Antibody variants against an EthD domain-containing protein

Target, an EthD domain-containing protein from a Spirochaetota bacterium: MMKVYTLHKLKKGSTMEDYKKWSPEDQRVNHEHPLVKSFEVYEVIGADKNTLPEIPLGKDAPFDVIEITEVESWEDFVKLCKDDKLEEIEKTWTEKFLDEDSLVVIAVRKI

Starting Fv (heavy chain H: and light chain L:, each numbered sequentially; unprefixed residues are the target's): VH: QVQLVESGAEVKKPGSSVKVSCKASGGSSKSYDYSWVRQAPGRGLEWMGRFKPLYGITNYAQNFPGRVTITADKSTSTVYMELRSLTSDDTAVYYCARMELGRGMDVWGQGTMVTVSS VL: AIRMTQSPSTLSASVGDRVTITCRASQTVGTKLAWYQQKPGKAPKLLIYDASTLQSGVPSRFSGSGSGTEFTLTISSLQPDDFATYYCQQYYASTPFTFGQGTRLEIK

This is the structural model for those sequences.
Amino acid sequence: MMKVYTLHKLKKGSTMEDYKKWSPEDQRVNHEHPLVKSFEVYEVIGADKNTLPEIPLGKDAPFDVIEITEVESWEDFVKLCKDDKLEEIEKTWTEKFLDEDSLVVIAVRKI
Amino acid sequence: QVQLVESGAEVKKPGSSVKVSCKASGGSSKSYDYSWVRQAPGRGLEWMGRFKPLYGITNYAQNFPGRVTITADKSTSTVYMELRSLTSDDTAVYYCARMELGRGMDVWGQGTMVTVSS
Amino acid sequence: AIRMTQSPSTLSASVGDRVTITCRASQTVGTKLAWYQQKPGKAPKLLIYDASTLQSGVPSRFSGSGSGTEFTLTISSLQPDDFATYYCQQYYASTPFTFGQGTRLEIK
């Protein structure tokens, strides 16, 4: 069992408001997939990259969105990336919402 | 205007490998896939595999088991196809092609002739 | 892998004729089917994607239809520039992509 973190900024010209209108369909399709054990999406509301957090939260966070996909294995995550059922939401994501140069994918395991 | 420029023609001996490059002008986008397609003289088109830049995913045709590797260099917008254990049956023109997710291959390279002879 | 079978393998026709080429898939590909034109010594050219959507810059005499396992490319009034080889190709994302064997369209 592992979690895959997908972190990115929104594409120039898109807004968090528009993303939030679309995200429920993305979440529904992912939740319905048998390989997806959980799928959660978070808005990044701030970050502090070089010091202890101070007030107020800054807006120079390196990401706008964090998706957390729980799968049994990396192989299962790779299968999701090839899946026809996810193709349409992936196309919308990459065309409308993904700042391609910001994308980071991190696989984690609980200690 | 998007263009795909492939590396030059190659002459190879049986048992060796070939690596063909495909440089995308205008950069790579994660919303595009890249395929390698070959065509033996007088024969039809044969899909070899693809590279999906989103998550770096590859798919390969089953008729090249273990012989094809597709890689990419994001900094140069270049995709590579390596074919190993060459035989004379691998003599063909090798095309790279781009496809938008959910669409056909709309941009093709000029083709790279690979000749395998002893 | 999904087998793509084209018919006919060779078709002879005259300028002005209406031509139809068919493509059958061994299992459903939904609408994820493209048609290509290829002339000798040149790379293939995309004509139609999504079974019926005409690629930008392609003449309206070309049309495509079908879904599932049966697909058709039609040229409504054949022009001299249309004598070429035509390929169908499925790109159903969960499977390796495959081309039909091709249909060579010759001048009668």
């Amino acid at each position: 069992m592992m979690k895959v973190y997908t972190l990115h900024k929104l594409k120039k010209g898109s807004t968090m408001e528009d993303y939030k209108k679309w995200s429920p369909e993305d979440q529904r399709v992912n939740h319905e997939h048998p390989l997806v054990k959980s799928f959660e999406v978070y808005e990044v509301i701030g970050a502090d990259k070089n010091t202890l957090p101070e007030i107020p939260l800054g807006k120079d966070a390196p990401f706008d969105v964090i998706e957390i996909t729980e799968v049994e294995s990396w192989e299962d995550f790779v299968k999701l990336c090839k899946d026809d059922k996810l193709e349409e939401i992936e196309k919308t994501w990459t065309e409308k919402f993904l700042d391609e140069d910001s994308l980071v994918v991190i696989a984690v395991r609980k200690i | 205007q998007v263009q795909l420029v492939e590396s030059g023609a190659e002459v190879k001996k049986p048992g060796s490998s070939v690596k063909v490059s495909c440089k995308a002008s205008g950069g790579s986008s994660k919303s595009y896939d890249y395929s390698w397609v070959r065509q033996a003289p007088g024969r039809g088109l044969e899909w070899m595999g693809r590279f999906k830049p989103l998550y770096g995913i590859t798919n390969y045709a089953q008729n090249f088991p273990g012989r094809v590797t597709i890689t990419a260099d994001k900094s140069t917008s270049t995709v590579y196809m390596e074919l190993r254990s060459l035989t004379s049956d691998d003599t063909a023109v090798y095309y790279c092609a781009r496809m938008e997710l959910g669409r056909g291959m709309d941009v093709w390279g000029q083709g790279t002739m690979v000749t395998v002879s002893s | 892998a999904i087998r793509m079978t084209q018919s006919p393998s060779t078709l002879s026709a005259s300028v002005g004729d209406r031509v139809t080429i068919t493509c059958r898939a061994s299992q459903t590909v939904g609408t994820k089917l493209a048609w290509y034109q290829q002339k000798p010594g040149k790379a293939p050219k995309l004509l139609i994607y999504d079974a019926s959507t005409l690629q930008s810059g392609v003449p309206s005499r070309f049309s495509g239809s079908g879904s599932g396992t049966e697909f058709t490319l039609t040229i409504s009034s054949l022009q001299p520039d249309d004598f070429a080889t035509y390929y169908c190709q499925q790109y159903y994302a969960s499977t390796p992509f495959t081309f039909g064997q091709g249909t060579r369209l010759e001048i009668k």

All complexes described here were modelled, so every structure and binding outcome is a prediction, not a measurement.

Variant 1. H:K52I and H:G102H weakened the modelled interaction relative to the starting design, which remained the template. In CDR-H2, H:K52 had formed a salt bridge with target E90 and a hydrogen bond to the C81 backbone, and an isoleucine side chain can make neither. Histidine also added bulk in CDR-H3, where glycine had only grazed E87. No reliable pose emerged, so these explanations are tentative.

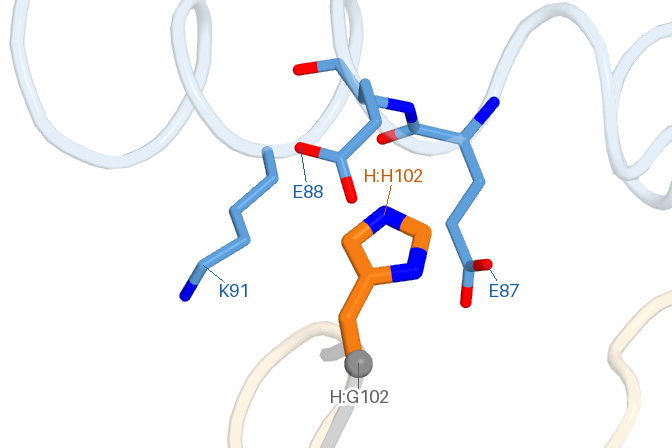
H:G102H near target E87, E88 and K91, overlaid on the template's pose, with the old side chain gray, the new one orange and target residues blue. The close-ups each come from a single predicted structure, whose polar contacts are dashed; the description keeps to bonds found in a majority of the models.

Variant 2. With H:L54M and L:S94Y, the modelled interaction became much weaker. H:L54 in CDR-H2 had rested against target E90, W93 and T94, while L:S94 in CDR-L3 lay at the fringe of K82 and D84. Flexible methionine may have fitted less snugly than branched leucine, or tyrosine may have been too large, but the variant could not be placed with confidence.

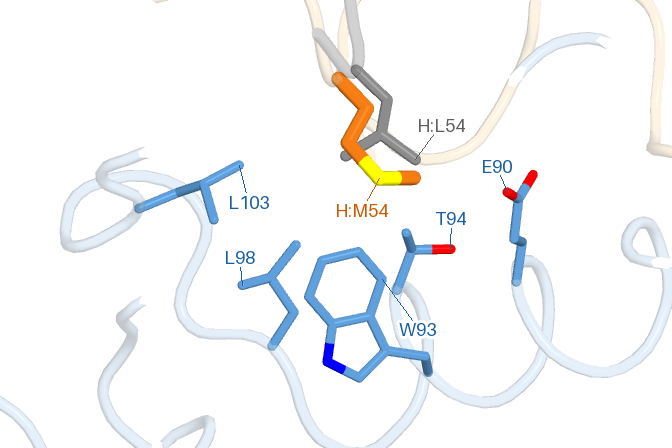
H:L54M beside target E90, W93, T94, L98 and L103.

Variant 3. Pairing H:S31G with L:S94N also left the modelled interaction far weaker. Both serines had made only glancing contact, H:S31 in CDR-H1 with target T94 and E100, and L:S94 with K82 and D84. Such light contacts did not explain the loss, and the new pose was uncertain.

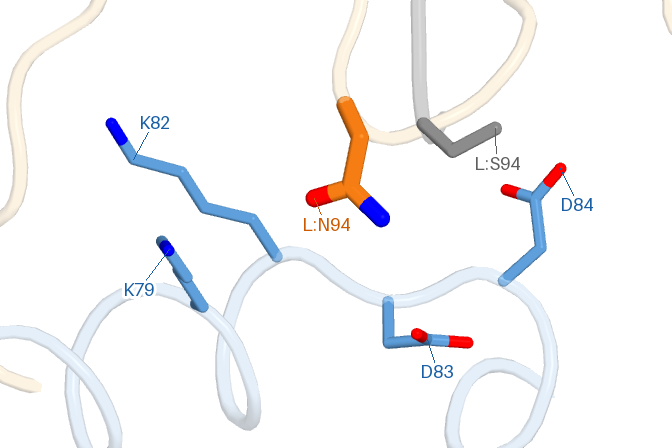
L:S94N near target K79, K82, D83 and D84.

Variant 4. H:S28Q and H:I57V strengthened the modelled interaction and gave a new template. In CDR-H1, glutamine skimmed target E100 just as serine had. In CDR-H2, the shorter valine kept isoleucine's packing against C81 and K82 but no longer reached V78. H:R50 gained a hydrogen bond to the K82 backbone, while H:Y55 lost its packing with F77 and L:Y92 with D84. The smaller side chain may have let CDR-H2 settle differently, although neither replacement was tested alone.

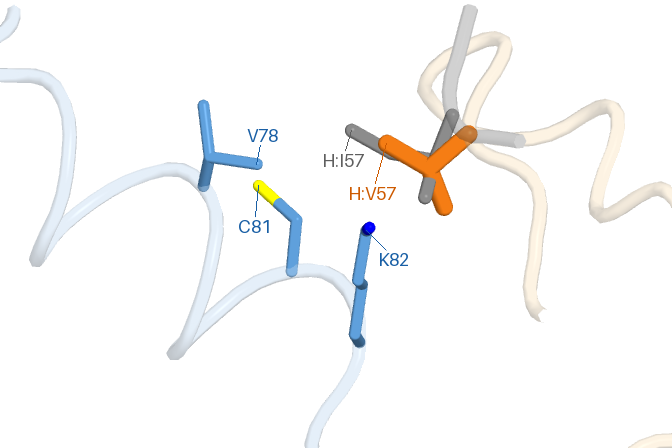
H:I57V beside target V78, C81 and K82.

Variant 5. The modelled interaction weakened sharply with H:S29R and H:K52W. H:S29 in CDR-H1 had hydrogen-bonded to target E100, and H:K52 had engaged C81 and E90. Arginine might have overshot a partner within serine's short reach, and tryptophan put a bulky, neutral ring beside acidic residues. No dependable pose was available to check either idea.

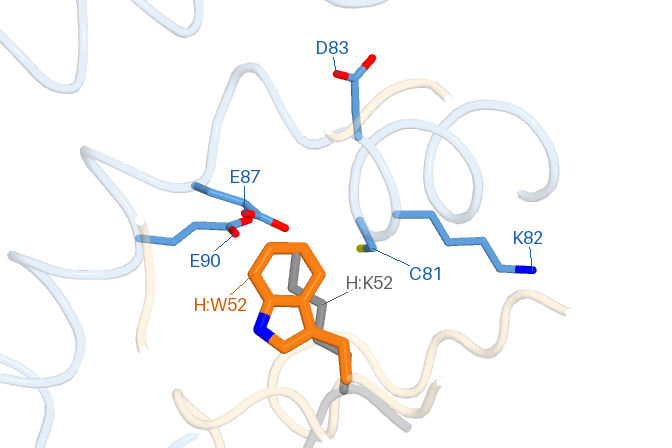
H:K52W overlaid on the template's pose, with target C81, K82, D83, E87 and E90.

Variant 6. L:A93V and L:T95S, both in CDR-L3, made the modelled interaction stronger and were carried forward. Their own contacts hardly changed: L:V93 brushed target D84 as alanine had, and neither residue at L:95 touched the target consistently. Between them, however, L:S94 gained a hydrogen bond to D84. H:K52 also traded its bonds to C81 and E90 for packing against K82 and a salt bridge with E87. The benefit was probably indirect, perhaps through the positioning of the loop.

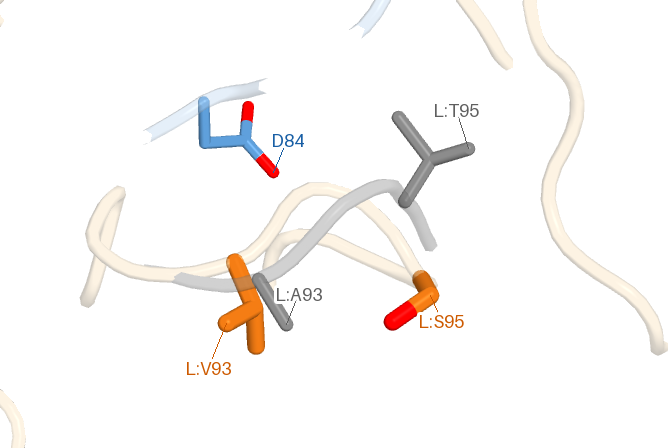
L:A93V and L:T95S near target D84.

Variant 7. A much weaker modelled interaction followed H:K52R and L:F97D. Arginine retained the charge that H:K52 had used to pair with target E87, but its broad tip may not have fitted beside K82. In CDR-L3, aspartate replaced a ring at the edge of D84, possibly bringing like charges together or loosening the loop's support. The pose was too uncertain to distinguish these causes.

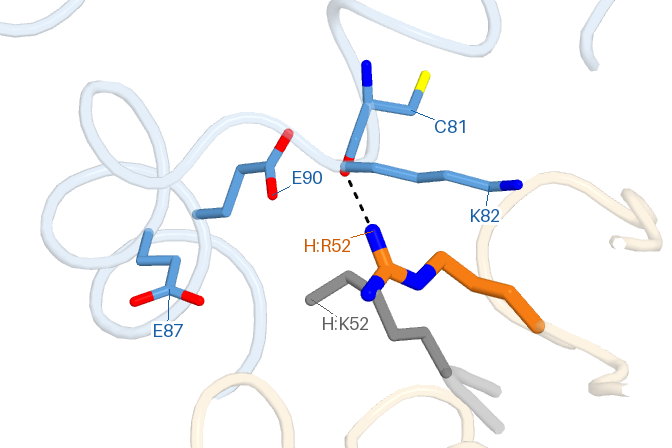
H:K52R among target C81, K82, E87 and E90.

Variant 8. H:Y55R with L:Y92F gave a weaker modelled interaction. H:Y55 in CDR-H2 had lain against target C81, W93 and V105, whereas arginine kept only C81, suggesting a poor match to this nonpolar patch. In CDR-L3, phenylalanine preserved tyrosine's marginal contact with D84. H:K52 regained its salt bridge with E90 and H:L54 took over packing with L103 from H:K30, but H:R50 and H:K52 both lost contacts with K82.

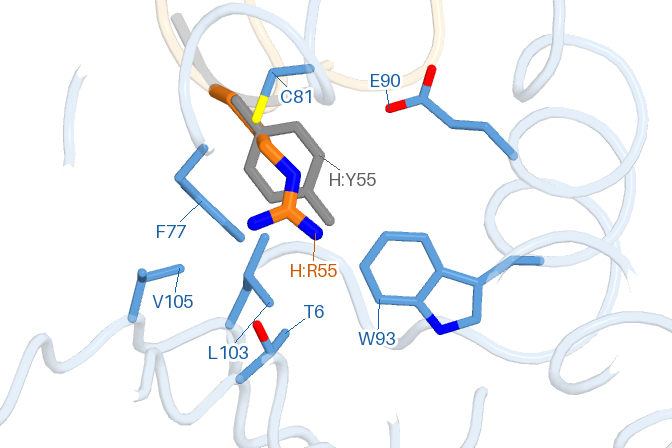
H:Y55R with target T6, F77, C81, E90, W93, L103 and V105.

Variant 9. Introducing H:L101P and L:K32V weakened the modelled interaction. Proline in CDR-H3 still packed against target E90 and K91, as leucine had. Valine in CDR-L1, however, lost both the packing and the salt bridge that L:K32 had made with E88, a plausible cost on this acidic surface. Among other shifts, H:K52 again paired with E90, but H:D33 came close to that like charge and H:L54 slipped off E90 and T94.

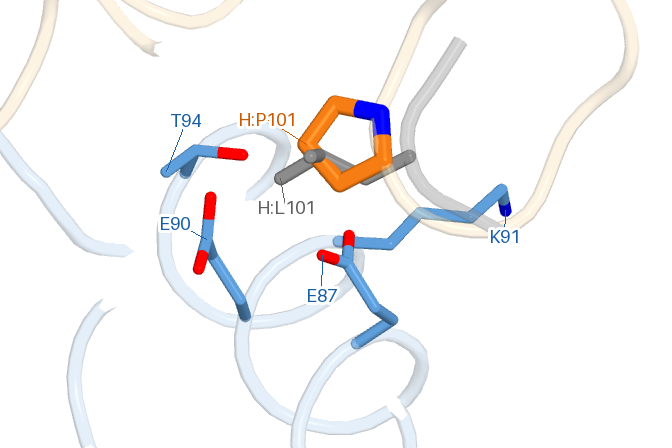
H:L101P beside target E87, E90, K91 and T94.

Variant 10. Under H:K30R and H:L54Y, the modelled interaction was far weaker. H:K30 in CDR-H1 had leaned on target E100 and L103 and bonded to E100 through its backbone, a bond arginine could in principle retain. Tyrosine may have been too large for leucine's place against E90, W93 and T94, though no trustworthy pose showed this.

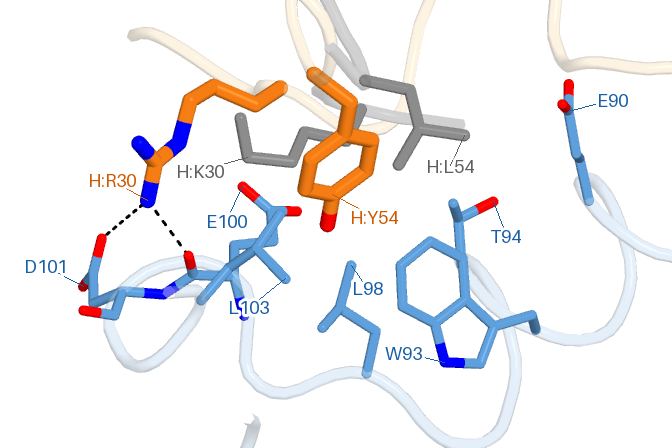
H:L54Y and H:K30R near target E90, W93, T94, L98, E100, D101 and L103.

Variant 11. H:L54T and H:Y55R together greatly weakened the modelled interaction. Threonine kept leucine's contacts with target W93 and T94 but lost E90, and arginine reached C81 and W93 but not V105. As in variant 8, H:K52 paired with E90 while it and H:R50 lost contacts with K82. Making both residues more polar probably left the nonpolar patch less well covered.

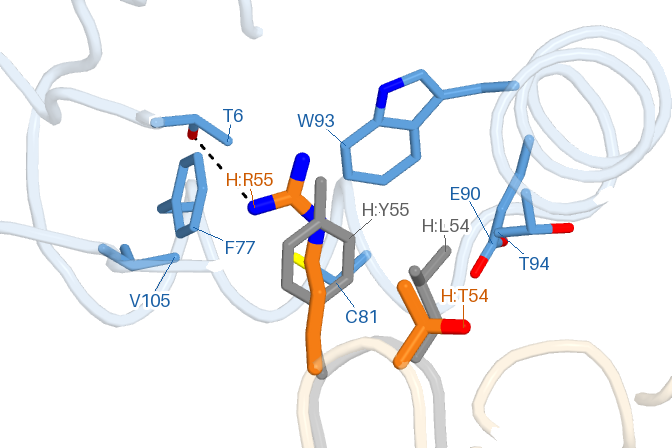
H:Y55R and H:L54T with target T6, F77, C81, E90, W93, T94 and V105.

Variant 12. The modelled interaction grew stronger with H:Y55F and H:L101I, and this variant became the template. Phenylalanine kept tyrosine's packing against target C81, W93 and V105, suggesting that the ring mattered and the hydroxyl was dispensable. Isoleucine stayed against K91 and shifted from E90 to E87. The gain came despite the loss of the hydrogen bond from H:R50 to the K82 backbone, and could not be assigned to either replacement alone.

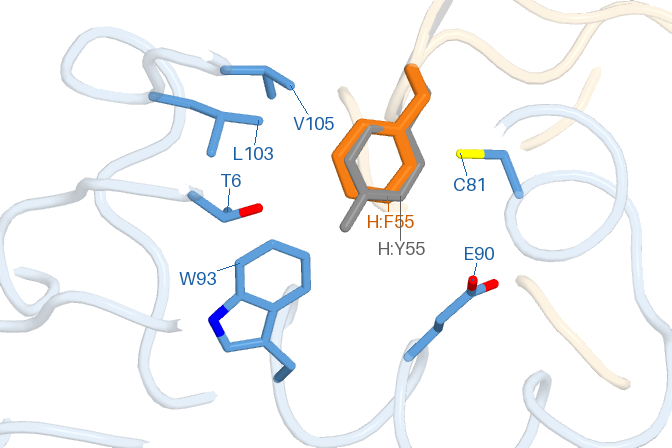
H:Y55F with target T6, C81, E90, W93, L103 and V105.

Variant 13. Combining H:S31G with H:T58H made the modelled interaction much weaker. Glycine grazed target T94 and E100 as serine had, and histidine in CDR-H2 kept threonine's backbone hydrogen bond to K82. Only the packing of H:K52 against K82 disappeared, which hardly explained so large a drop. Variant 3 had also contained H:S31G, so added flexibility in CDR-H1 was a possible cause.

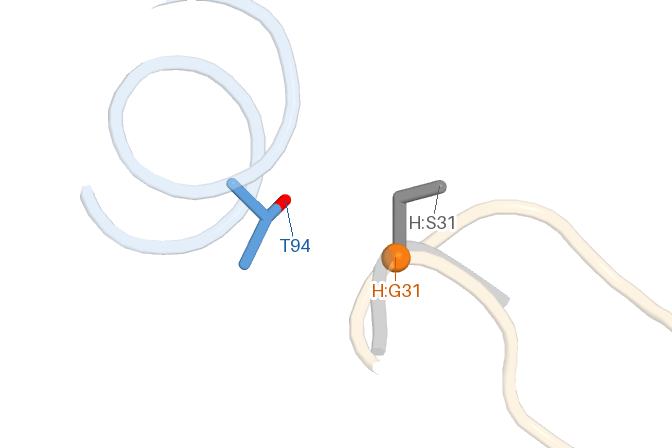
H:S31G near target T94.

Variant 14. H:M99Q and H:E100K in CDR-H3 produced a stronger modelled interaction, and the template took on both. Neither residue at H:99 made lasting contact with the target. H:E100 had sat near the like charge of target E95, whereas lysine packed against it, and H:R103 gained a salt bridge to E95 as well. H:N59 also packed against K82, although L:K32 moved near the positive K91. Relief of repulsion at E95 was the likeliest explanation.

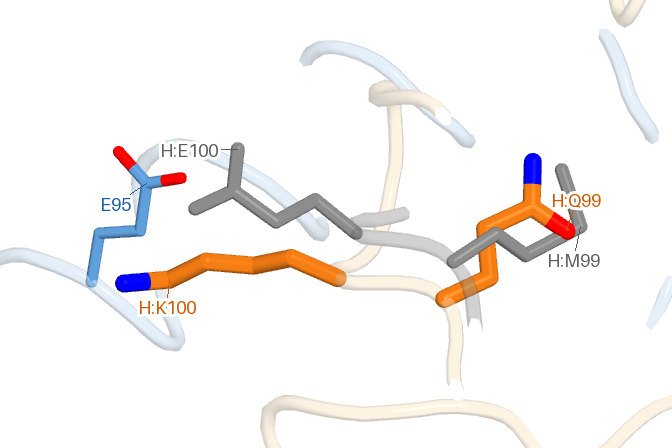
H:E100K and H:M99Q near target E95.

Variant 15. With H:R50P and H:I101Y, the modelled interaction became far weaker. H:R50 in CDR-H2 had formed salt bridges with target D84 and E87, which proline cannot make, and proline may also have distorted the backbone. Tyrosine might have crowded the spot where H:I101 had nestled against E87, E90 and K91. The model offered no reliable pose to separate these effects.

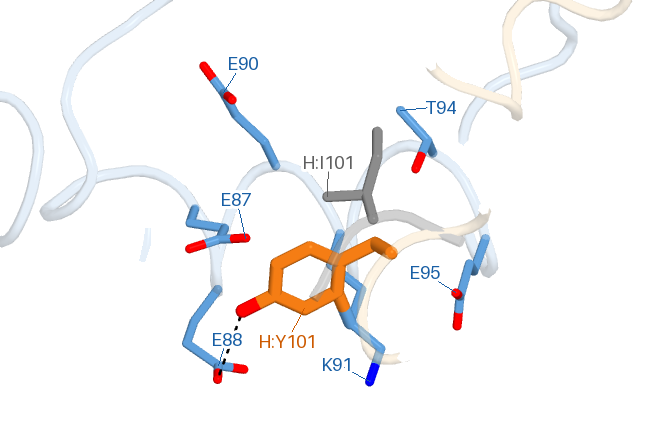
H:I101Y beside target E87, E88, E90, K91, T94 and E95.

Variant 14 was the best design overall, with a confidently placed interface and a much stronger modelled interaction than the start. It carried H:S28Q, H:Y55F, H:I57V, H:M99Q, H:E100K, H:L101I, L:A93V and L:T95S.

Final sequence: VH: QVQLVESGAEVKKPGSSVKVSCKASGGQSKSYDYSWVRQAPGRGLEWMGRFKPLFGVTNYAQNFPGRVTITADKSTSTVYMELRSLTSDDTAVYYCARQKIGRGMDVWGQGTMVTVSS VL: AIRMTQSPSTLSASVGDRVTITCRASQTVGTKLAWYQQKPGKAPKLLIYDASTLQSGVPSRFSGSGSGTEFTLTISSLQPDDFATYYCQQYYVSSPFTFGQGTRLEIK

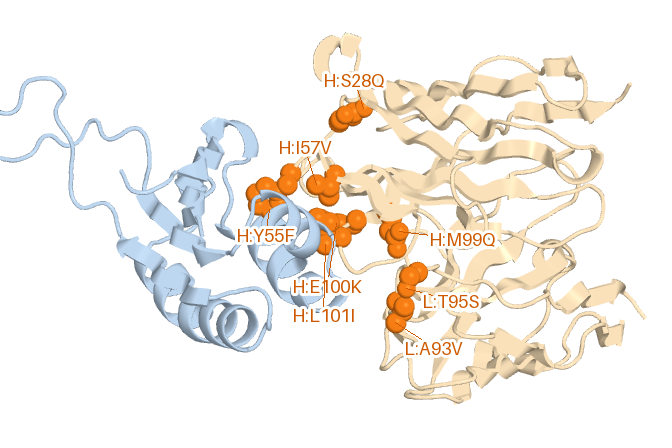
The final complex, with the target pale blue, the binder pale orange and side chains that differ from the start shown as orange spheres.

For this target, the predictions favor a compact hydrophobic tip on CDR-H2: leucine at H:54 against E90, W93 and T94, an aromatic ring at H:55 against C81, W93 and V105, and a small branched residue at H:57 against C81 and K82. An aliphatic side chain such as isoleucine at H:101 suits the helical surface at E87, E90 and K91.

Around this core, they favor positive charges facing the target's acidic residues: H:R50 toward D84 and E87, H:K52 toward E87 or E90, H:K100 and H:R103 toward E95, and L:K32 toward E88. Target K91 is the exception, pairing with L:D50. Hydrogen bonds secure the edges, from H:S29 and the H:K30 backbone to target E100, from H:T58 and H:N59 to K82, and from L:S94 to D84.

The predictions argue against an acid at H:100, arginine at H:55, glycine at H:31, removing the charge of H:R50 or L:K32, and the replacements tried at H:K52, H:L54 and L:S94. Because replacements always came in pairs, these preferences are inferences about individual positions.